# Substitutions in a minibinder against a Bacillaceae glutaredoxin domain-containing protein

A loop leucine, lying beside the largely nonpolar face of a helix, marks the site considered here on a glutaredoxin domain-containing protein from Bacillaceae. The binder is a helical minibinder of 80 residues. All structures and binding effects come from computation rather than measurement.

Target sequence: MKMMIIEPPSFRHPPGCQLTAFGTNHKSIHGRFVKMNKVTVYTTTHCPYCMMLKKFLKEQDIPFTEVNLDKNPSMIAKLVNTTGQLGVPQTEVNGRWIIGYDPTRILEALK

Starting binder sequence: MSFEELKREVKKILKRGDGDDMLKMALYMYNNAPYASPEERRYYVRQLKKFVKIQEKKKDEEAKEAILVLRAAVRKIKSQ

Predicted complex (target, then binder):
């Protein structure tokens, strides 16, 4: 097994979905840029569903920024003006908003 | 936090009139409302309406945004 097993058995593929399993476009090919996703999760300090969502994103190796509304109260108005929703978690993926704990919709938005 | 602790925090917020504190309290009340008694939910609505009146006197952009959030919280809590 080559050191390139992370890539080359894998880099000889047609641009492969396996390379994108961690929250980006499906593939990386020679010289091709992988789409960089921007994921932001809006949370509060004591929020079990927020903890579940962060665990899911970490398990999927999806990078994200966390905005804790208890520490950033000015962001509460922005969130409500944008989504009309006060509840957490809320996730923004490349400008698309997902309300609540919804891994399926997050993964769809990452495609 | 207990309902008695919440009432003490609300009194502090009403005295200071700080918009950020009002928004954080609105968020707490919204998230806690499904687990609150009908009496507690009515208390939430009354206090949020007081917060609106205070913000209405300020007339700046931050107050206008705060009012939208506070009124949204009232509507959502009443619908539960």
């Amino acid at each position: 097994m080559k050191m390139m097993i992370i890539e080359p058995p894998s880099f000889r593929h047609p641009p492969g979905c396996q390379l994108t399993a961690f929250g980006t476009n499906h593939k990386s090919i020679h010289g091709r840029f992988v789409k960089m996703n921007k994921v932001t999760v809006y949370t509060t300090t004591h929020c079990p569903y927020c903890m579940m969502l962060k665990k899911f994103l970490k398990e999927q190796d999806i990078p994200f920024t966390e905005v804790n509304l208890d520490k950033n109260p000015s962001m509460i108005a922005k969130l409500v003006n944008t989504t009309g929703q006060l509840g957490v978690p809320q996730t923004e993926v490349n400008g698309r908003w997902i309300i609540g704990y919804d891994p399926t919709r997050i993964l769809e938005a990452l495609k | 936090m207990s309902f008695e602790e919440l009432k003490r925090e609300v009194k502090k917020i009403l005295k200071r009139g700080d918009g950020d504190d009002m928004l954080k309290m609105a968020l707490y009340m919204y998230n806690n409302a499904p687990y609150a008694s009908p009496e507690e939910r009515r208390y939430y609505v009354r206090q949020l309406k007081k917060f609106v009146k205070i913000q209405e006197k300020k007339k700046d952009e931050e107050a206008k945004e705060a009012i939208l959030v506070l009124r949204a919280a009232v509507r959502k809590i009443k619908s539960q």

In the starting model, binder helix 2 places D20 and K24 against target P73, L27 against target T44, L69, I76 and L86, and Y30 against target L86 and G87. On binder helix 4, V69 rests on target A77 and V80, and K76 hydrogen-bonds to target Q85. Every substitution is in the binder. Each design derives from, and is compared with, the best design so far, called the reference.

## 1. A73->V

A73, on helix 4, only grazes target L86. The substitution A73->V is predicted to destabilize the complex. The variant has no reliable binding pose, so its contacts are unknown. A β-branched side chain may fit poorly here, and valine also favors helices less than alanine does. The starting binder remains the reference.

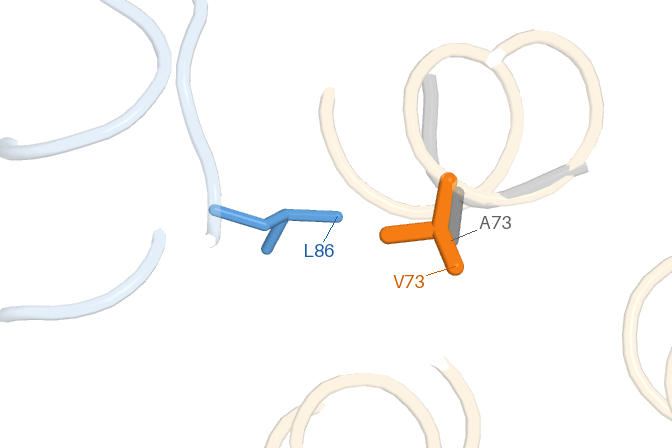
A73->V beside target L86, with the variant overlaid on the earlier pose, the old side chain in gray, the new in orange and the target's residues in blue. Each close-up shows one of several predicted models, with close polar atoms joined by dashes; a bond that most other predictions lack is treated as absent in the text.

## 2. L27->F and E65->Y

L27, on helix 2, sits among target T44, L69, I76 and L86, while E65, on helix 4, brushes target A77 and N81. For this variant, the modelled interface binds about the same. F27 keeps the leucine's partners and adds target V88. Y65 lies against target N81 and hydrogen-bonds to the backbone of target V80, N81 and G84. The binder shifts, however, and its D20 and K24 leave target P73, so gains and losses may cancel. Neither substitution is kept.

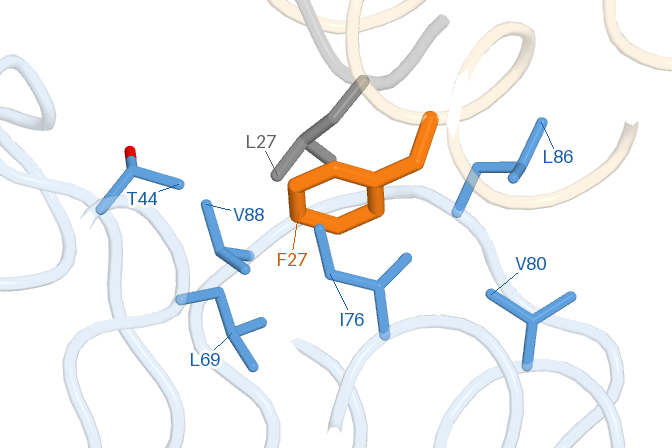
L27->F among target T44, L69, I76, V80, L86 and V88.

## 3. N31->M

N31, on helix 2, makes only glancing contact with target G87 and V88. If we introduce N31->M, the prediction is tighter binding. M31 settles against both residues, while binder L27 gains target G87 and binder K76 gains target L86. A flexible, nonpolar side chain probably covers this loop better than a short amide. This design becomes the reference.

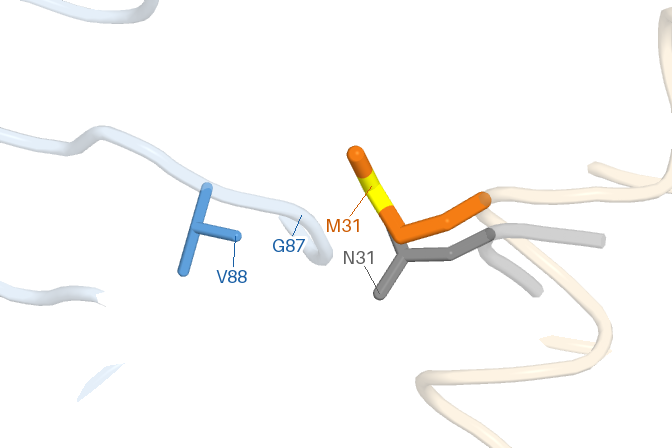
N31->M beside target G87 and V88.

## 4. L27->N and M31->E

L27 contacts target T44, L69, I76, L86 and G87, and M31 covers target G87 and V88. The binder bearing both substitutions is expected to engage the target far less tightly than the reference does. No dependable pose emerges. Burying an amide and a carboxylate on a nonpolar surface is likely costly, although their effects cannot be separated here. Both are discarded.

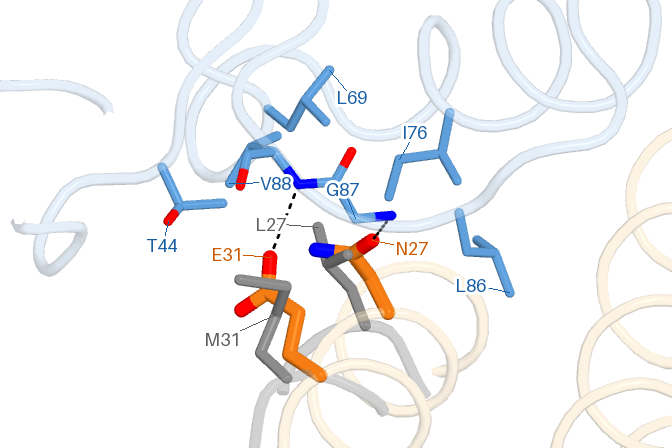
L27->N and M31->E with target T44, L69, I76, L86, G87 and V88.

## 5. L23->W and Y35->H

On helix 2, L23 leans on target I76, whereas Y35 has no lasting target contact. Together, the substitutions are predicted to destabilize the complex greatly. The binder cannot be placed with confidence. Tryptophan may be too large to fit against the target helix, but an effect of H35 on the binder itself is also possible. The reference stands.

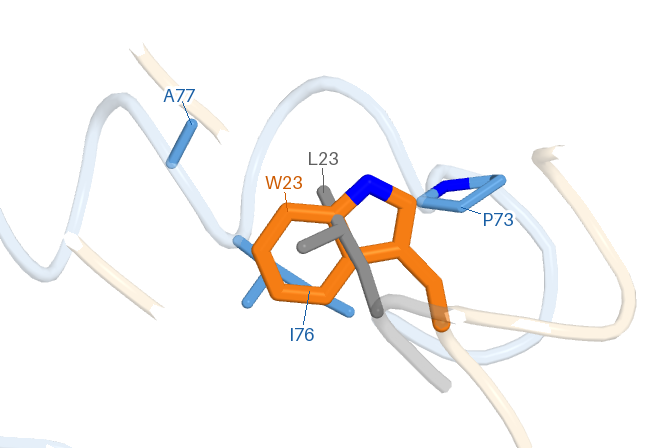
L23->W near target P73, I76 and A77, with the variant overlaid on the earlier pose.

## 6. D20->L

D20, near the start of helix 2, rests on target P73. For the D20->L variant, the modelled interface binds about as well as before. L20 contacts target P73 and S74, while binder K76 trades its contact with target L86 for a hydrogen bond to target Q85. The added contact apparently brings little net benefit, and the reference is unchanged.

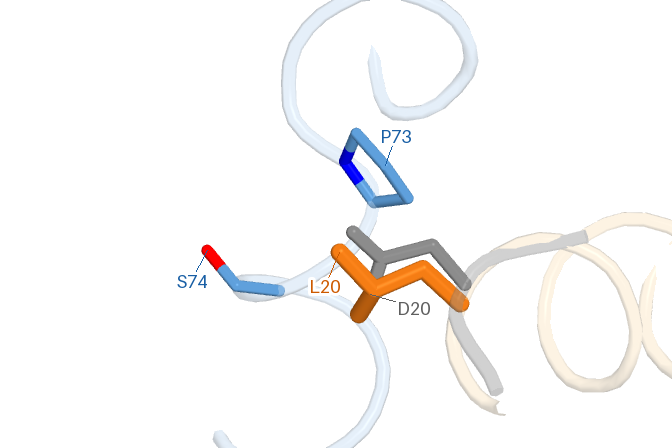
D20->L beside target P73 and S74.

## 7. Y30->H and K76->M

Y30, on helix 2, lies against target L86 and G87, and K76, on helix 4, also meets target L86. With both substitutions introduced, we see tighter predicted binding. H30 retains target L86, and M76 lies against target Q85 and L86. A smaller ring or the removal of a charge may suit the surroundings of this leucine, but neither substitution is tested alone. Both pass into the new reference.

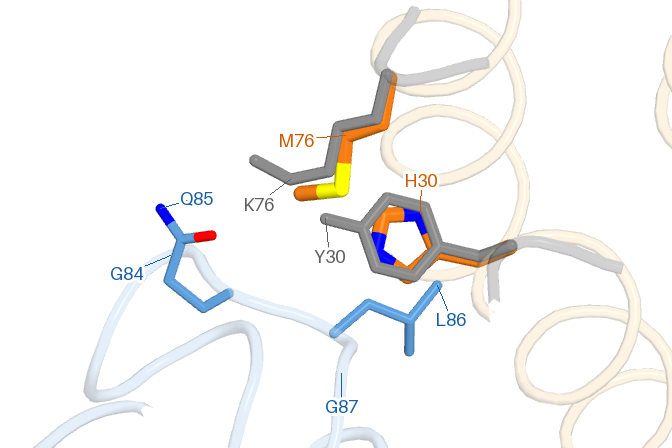
Y30->H and K76->M with target G84, Q85, L86 and G87.

## 8. H30->M

H30 sits against target L86. The binder bearing H30->M is predicted to engage the target less tightly than the reference does. M30 still meets target L86, and binder L23 gains target I76, so the contacts do not explain the loss. A flat ring with a polar group may suit this position better than a flexible chain. H30 stays.

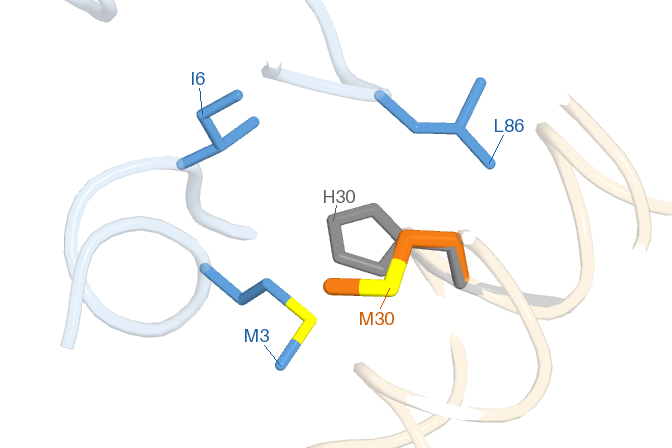
H30->M with target M3, I6 and L86, with the earlier binder overlaid on the new pose.

## 9. L27->N

L27 nestles among target T44, L69, I76 and L86. On its own, L27->N strongly destabilizes the modelled complex. N27 keeps target L86 and hydrogen-bonds to the backbone of target G87, but loses target T44, L69 and I76. The hydrogen bond seems a poor exchange for filling this largely nonpolar pocket, and leucine is retained.

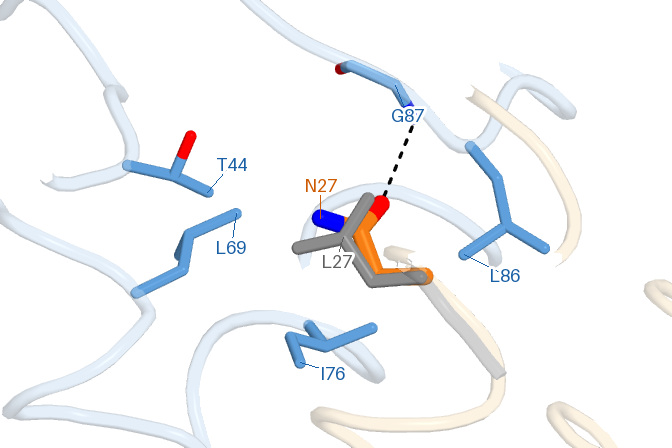
L27->N among target T44, L69, I76, L86 and G87.

## 10. D20->L and A72->H

D20 contacts target P73, and A72, on helix 4, just reaches target V80. For this variant, the interface is predicted to bind better. L20 covers target P73 and S74, and H72 lies against target L86. Binder L23 gains target I76, while binder M76 loses target Q85 and L86.

Because D20->L makes little difference in design 6, the longer reach of histidine is a plausible source of the gain. The background has since changed, however, and A72->H is not tested alone. Both substitutions enter the reference.

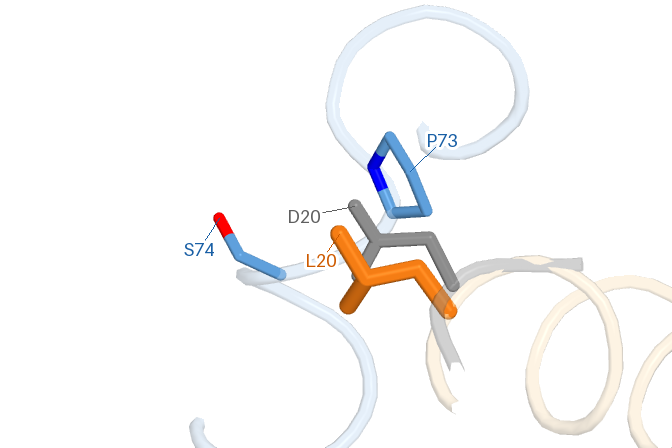
D20->L next to target P73 and S74.

## 11. E65->D

E65 lightly touches target A77. If we introduce E65->D, computed binding holds about steady. D65 makes fuller contact with target A77, but shortening the side chain while keeping its charge appears to matter little at this edge of the interface. The substitution is not carried forward.

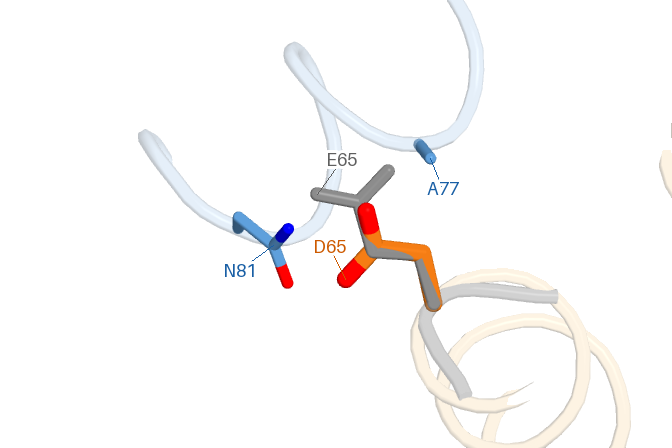
E65->D near target A77 and N81.

## 12. L23->A

L23 rests on target I76. The binder bearing L23->A is expected to engage the target about as tightly as the reference does. A23 only skims target I76, and the pose shifts. Binder K24 hydrogen-bonds to the backbone of target D70, binder E65 meets target A77, and binder L68 replaces V69 on target V80. These adjustments may offset the smaller side chain. The reference keeps L23.

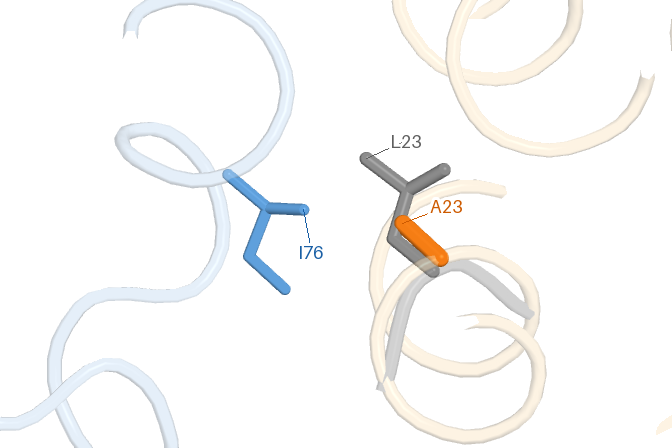
L23->A beside target I76, with the earlier binder overlaid on the new pose.

## 13. L23->M and Q47->N

L23 contacts target I76, while Q47, on helix 3, has no consistent target partner. The pair is predicted to destabilize the complex. M23 merely brushes target P73, S74, I76 and A77, and N47 stays out of the interface. Helix 4 contacts also rearrange, with binder V69 moving from target V80 to I76. Since alanine is tolerated at position 23, weaker contact there is an incomplete explanation, and either substitution could be responsible. Neither is kept.

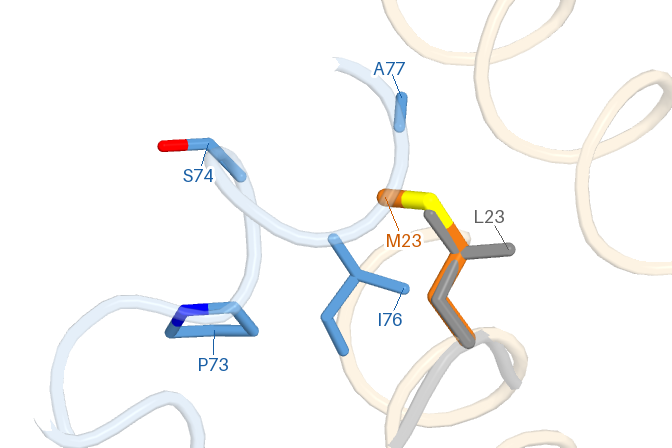
L23->M near target P73, S74, I76 and A77.

## 14. G17->E

G17 lies in the loop before helix 2, without persistent target contact. For the G17->E variant, the modelled interface binds far worse. E17 likewise stays off the target, and binder H72 gains a hydrogen bond to the backbone of target G84, so the contacts do not account for the result. Glycine may permit a backbone turn that positions helix 2. It is retained.

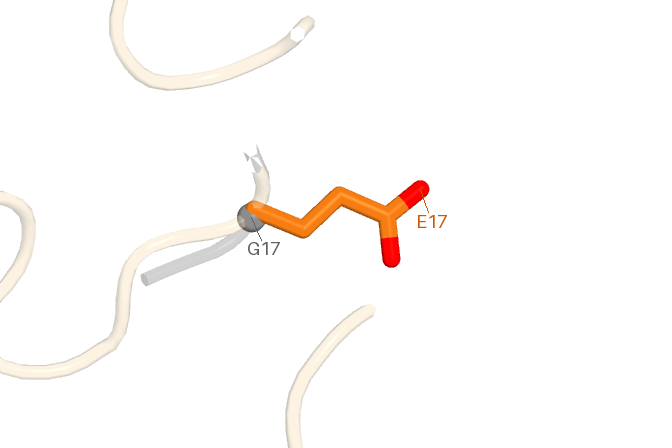
G17->E, with the earlier binder overlaid on the new pose and no target residue near enough to draw.

## 15. L27->V and M31->W

L27 occupies the pocket of target T44, L69, I76, L86 and G87, and M31 lies over target G87 and V88. With both substitutions introduced, we see much looser predicted binding. No trustworthy pose is found. Valine may underfill the pocket, tryptophan may crowd the loop, or both. The reference is unchanged.

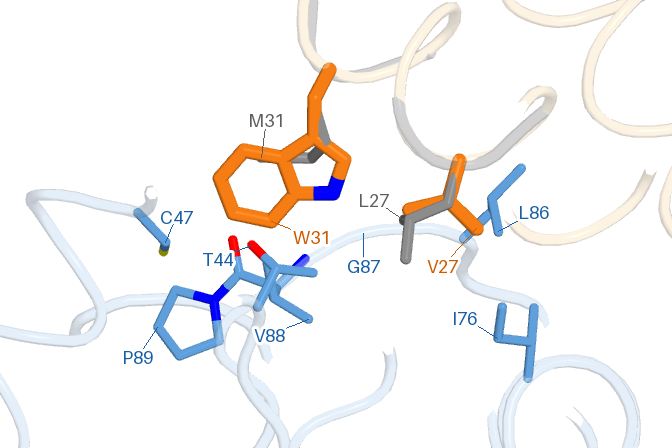
L27->V and M31->W with target T44, C47, I76, L86, G87, V88 and P89, with the variant overlaid on the earlier pose.

## 16. E65->R

E65 makes marginal contact with target A77. The binder bearing E65->R is predicted to engage the target less tightly than the reference does. R65 touches target A77 just as lightly, so the contacts offer no explanation. Aspartate is tolerated here, as is tyrosine alongside L27->F, which suggests that arginine's positive charge or length is unfavorable. E65 stays.

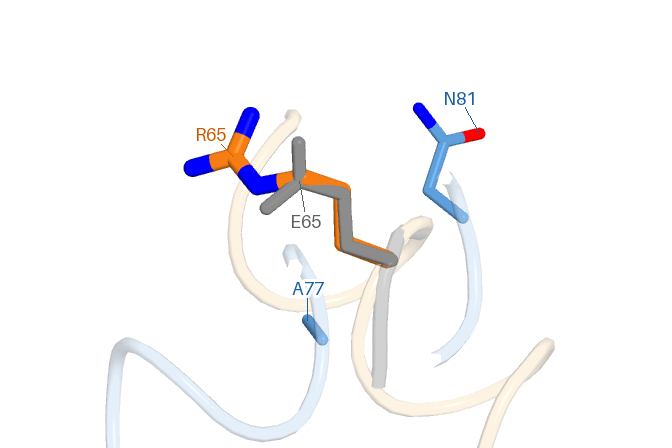
E65->R near target A77 and N81.

## 17. L27->M

L27 touches target T44, L69, I76, L86 and G87. The substitution L27->M greatly destabilizes the computed complex. M27 keeps target L69, I76 and L86 but loses target T44 and G87. Binder L23 leaves target I76, and binder H30 loses its hydrogen bond to the backbone of target L86, although binder H72 gains one to that of target G84. The pocket appears to select for shape as well as nonpolar character. Leucine remains.

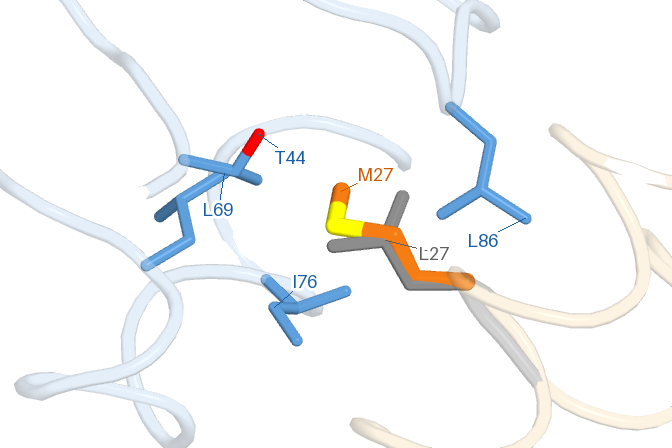
L27->M among target T44, L69, I76 and L86, with the earlier binder overlaid on the new pose.

## 18. H30->I and A73->Y

H30 lies against target L86 and hydrogen-bonds to its backbone, while A73 grazes the same residue. For this variant, the interface is expected to bind far worse. Its pose is uncertain. An isoleucine side chain cannot form the hydrogen bond, and tyrosine may overfill a position where even valine is disfavored, but the two effects are not separated. Both substitutions are dropped.

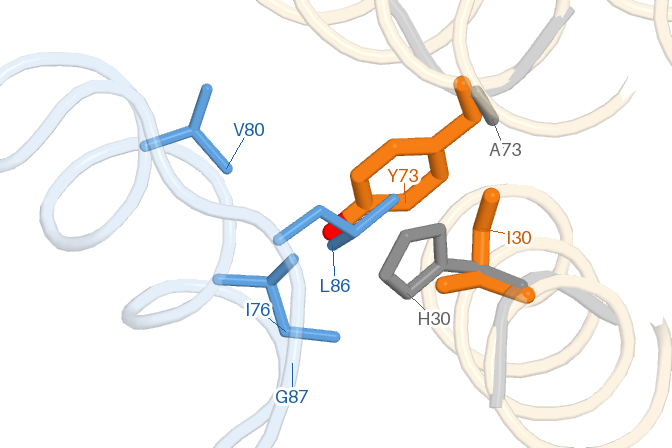
H30->I and A73->Y near target I76, V80, L86 and G87, with the variant overlaid on the earlier pose.

## 19. L20->G and A26->L

On helix 2, L20 covers target P73 and S74, and A26 just reaches target L86. If we introduce both substitutions, the prediction is much looser binding. G20 scarcely meets target P73, whereas L26 presses against target L86. Glycine may cost both contact and helix stability, and the new leucine may crowd its neighbors, so either could contribute. Neither is adopted.

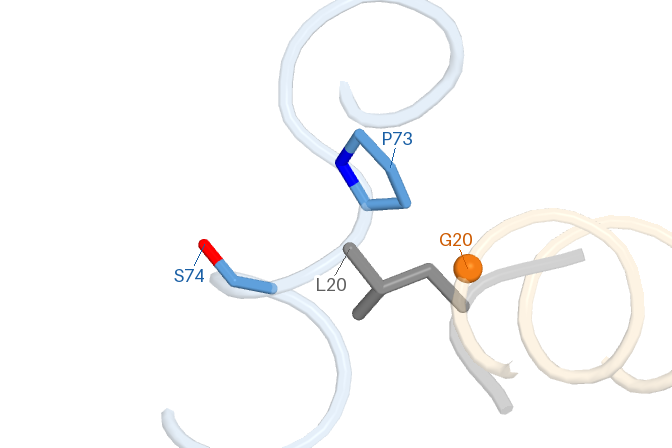
L20->G beside target P73 and S74.

## The final design and what the target favors

Design 10 is the best overall, with a confidently modelled interface and far better predicted binding than the starting binder. It carries D20->L, Y30->H, N31->M, A72->H and K76->M.

Final binder sequence: MSFEELKREVKKILKRGDGLDMLKMALYMHMNAPYASPEERRYYVRQLKKFVKIQEKKKDEEAKEAILVLRHAVRMIKSQ

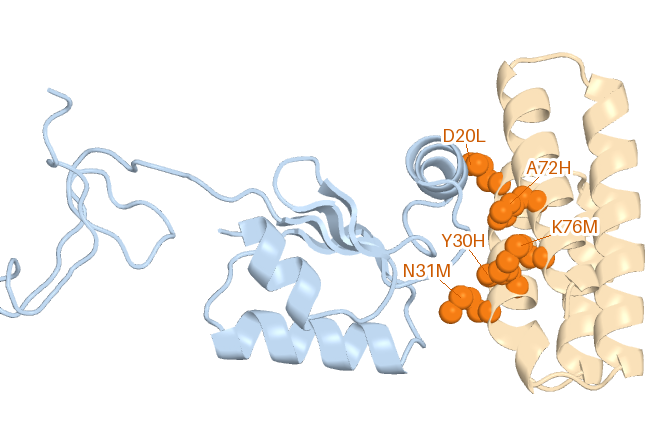
The whole final complex, with the target in pale blue, the binder in pale orange and the side chains that differ from the start as orange spheres.

The predictions favor a largely nonpolar face centered on binder L27, which fills the pocket of target T44, L69, I76, L86 and G87. Beside it, they prefer methionine to asparagine at position 31, over target G87 and V88. Binder H30 and H72 both meet target L86, with H30 also bonding to its backbone, although each histidine arrives with a second substitution. Binder V69 bridges target L86 to target A77 and V80. Binder L20, L23 and K24 cover the target from D70 to I76, and this end is more forgiving, tolerating aspartate at position 20 in an earlier background and alanine at 23.

The predictions disfavor asparagine or methionine at binder position 27, methionine at 30 and arginine at 65. They favor keeping a small alanine at 73 and the loop glycine at 17, despite little or no target contact. Paired substitutions also argue, less firmly, against tryptophan at 23 or 31, glutamate at 31, glycine at 20 and leucine at 26.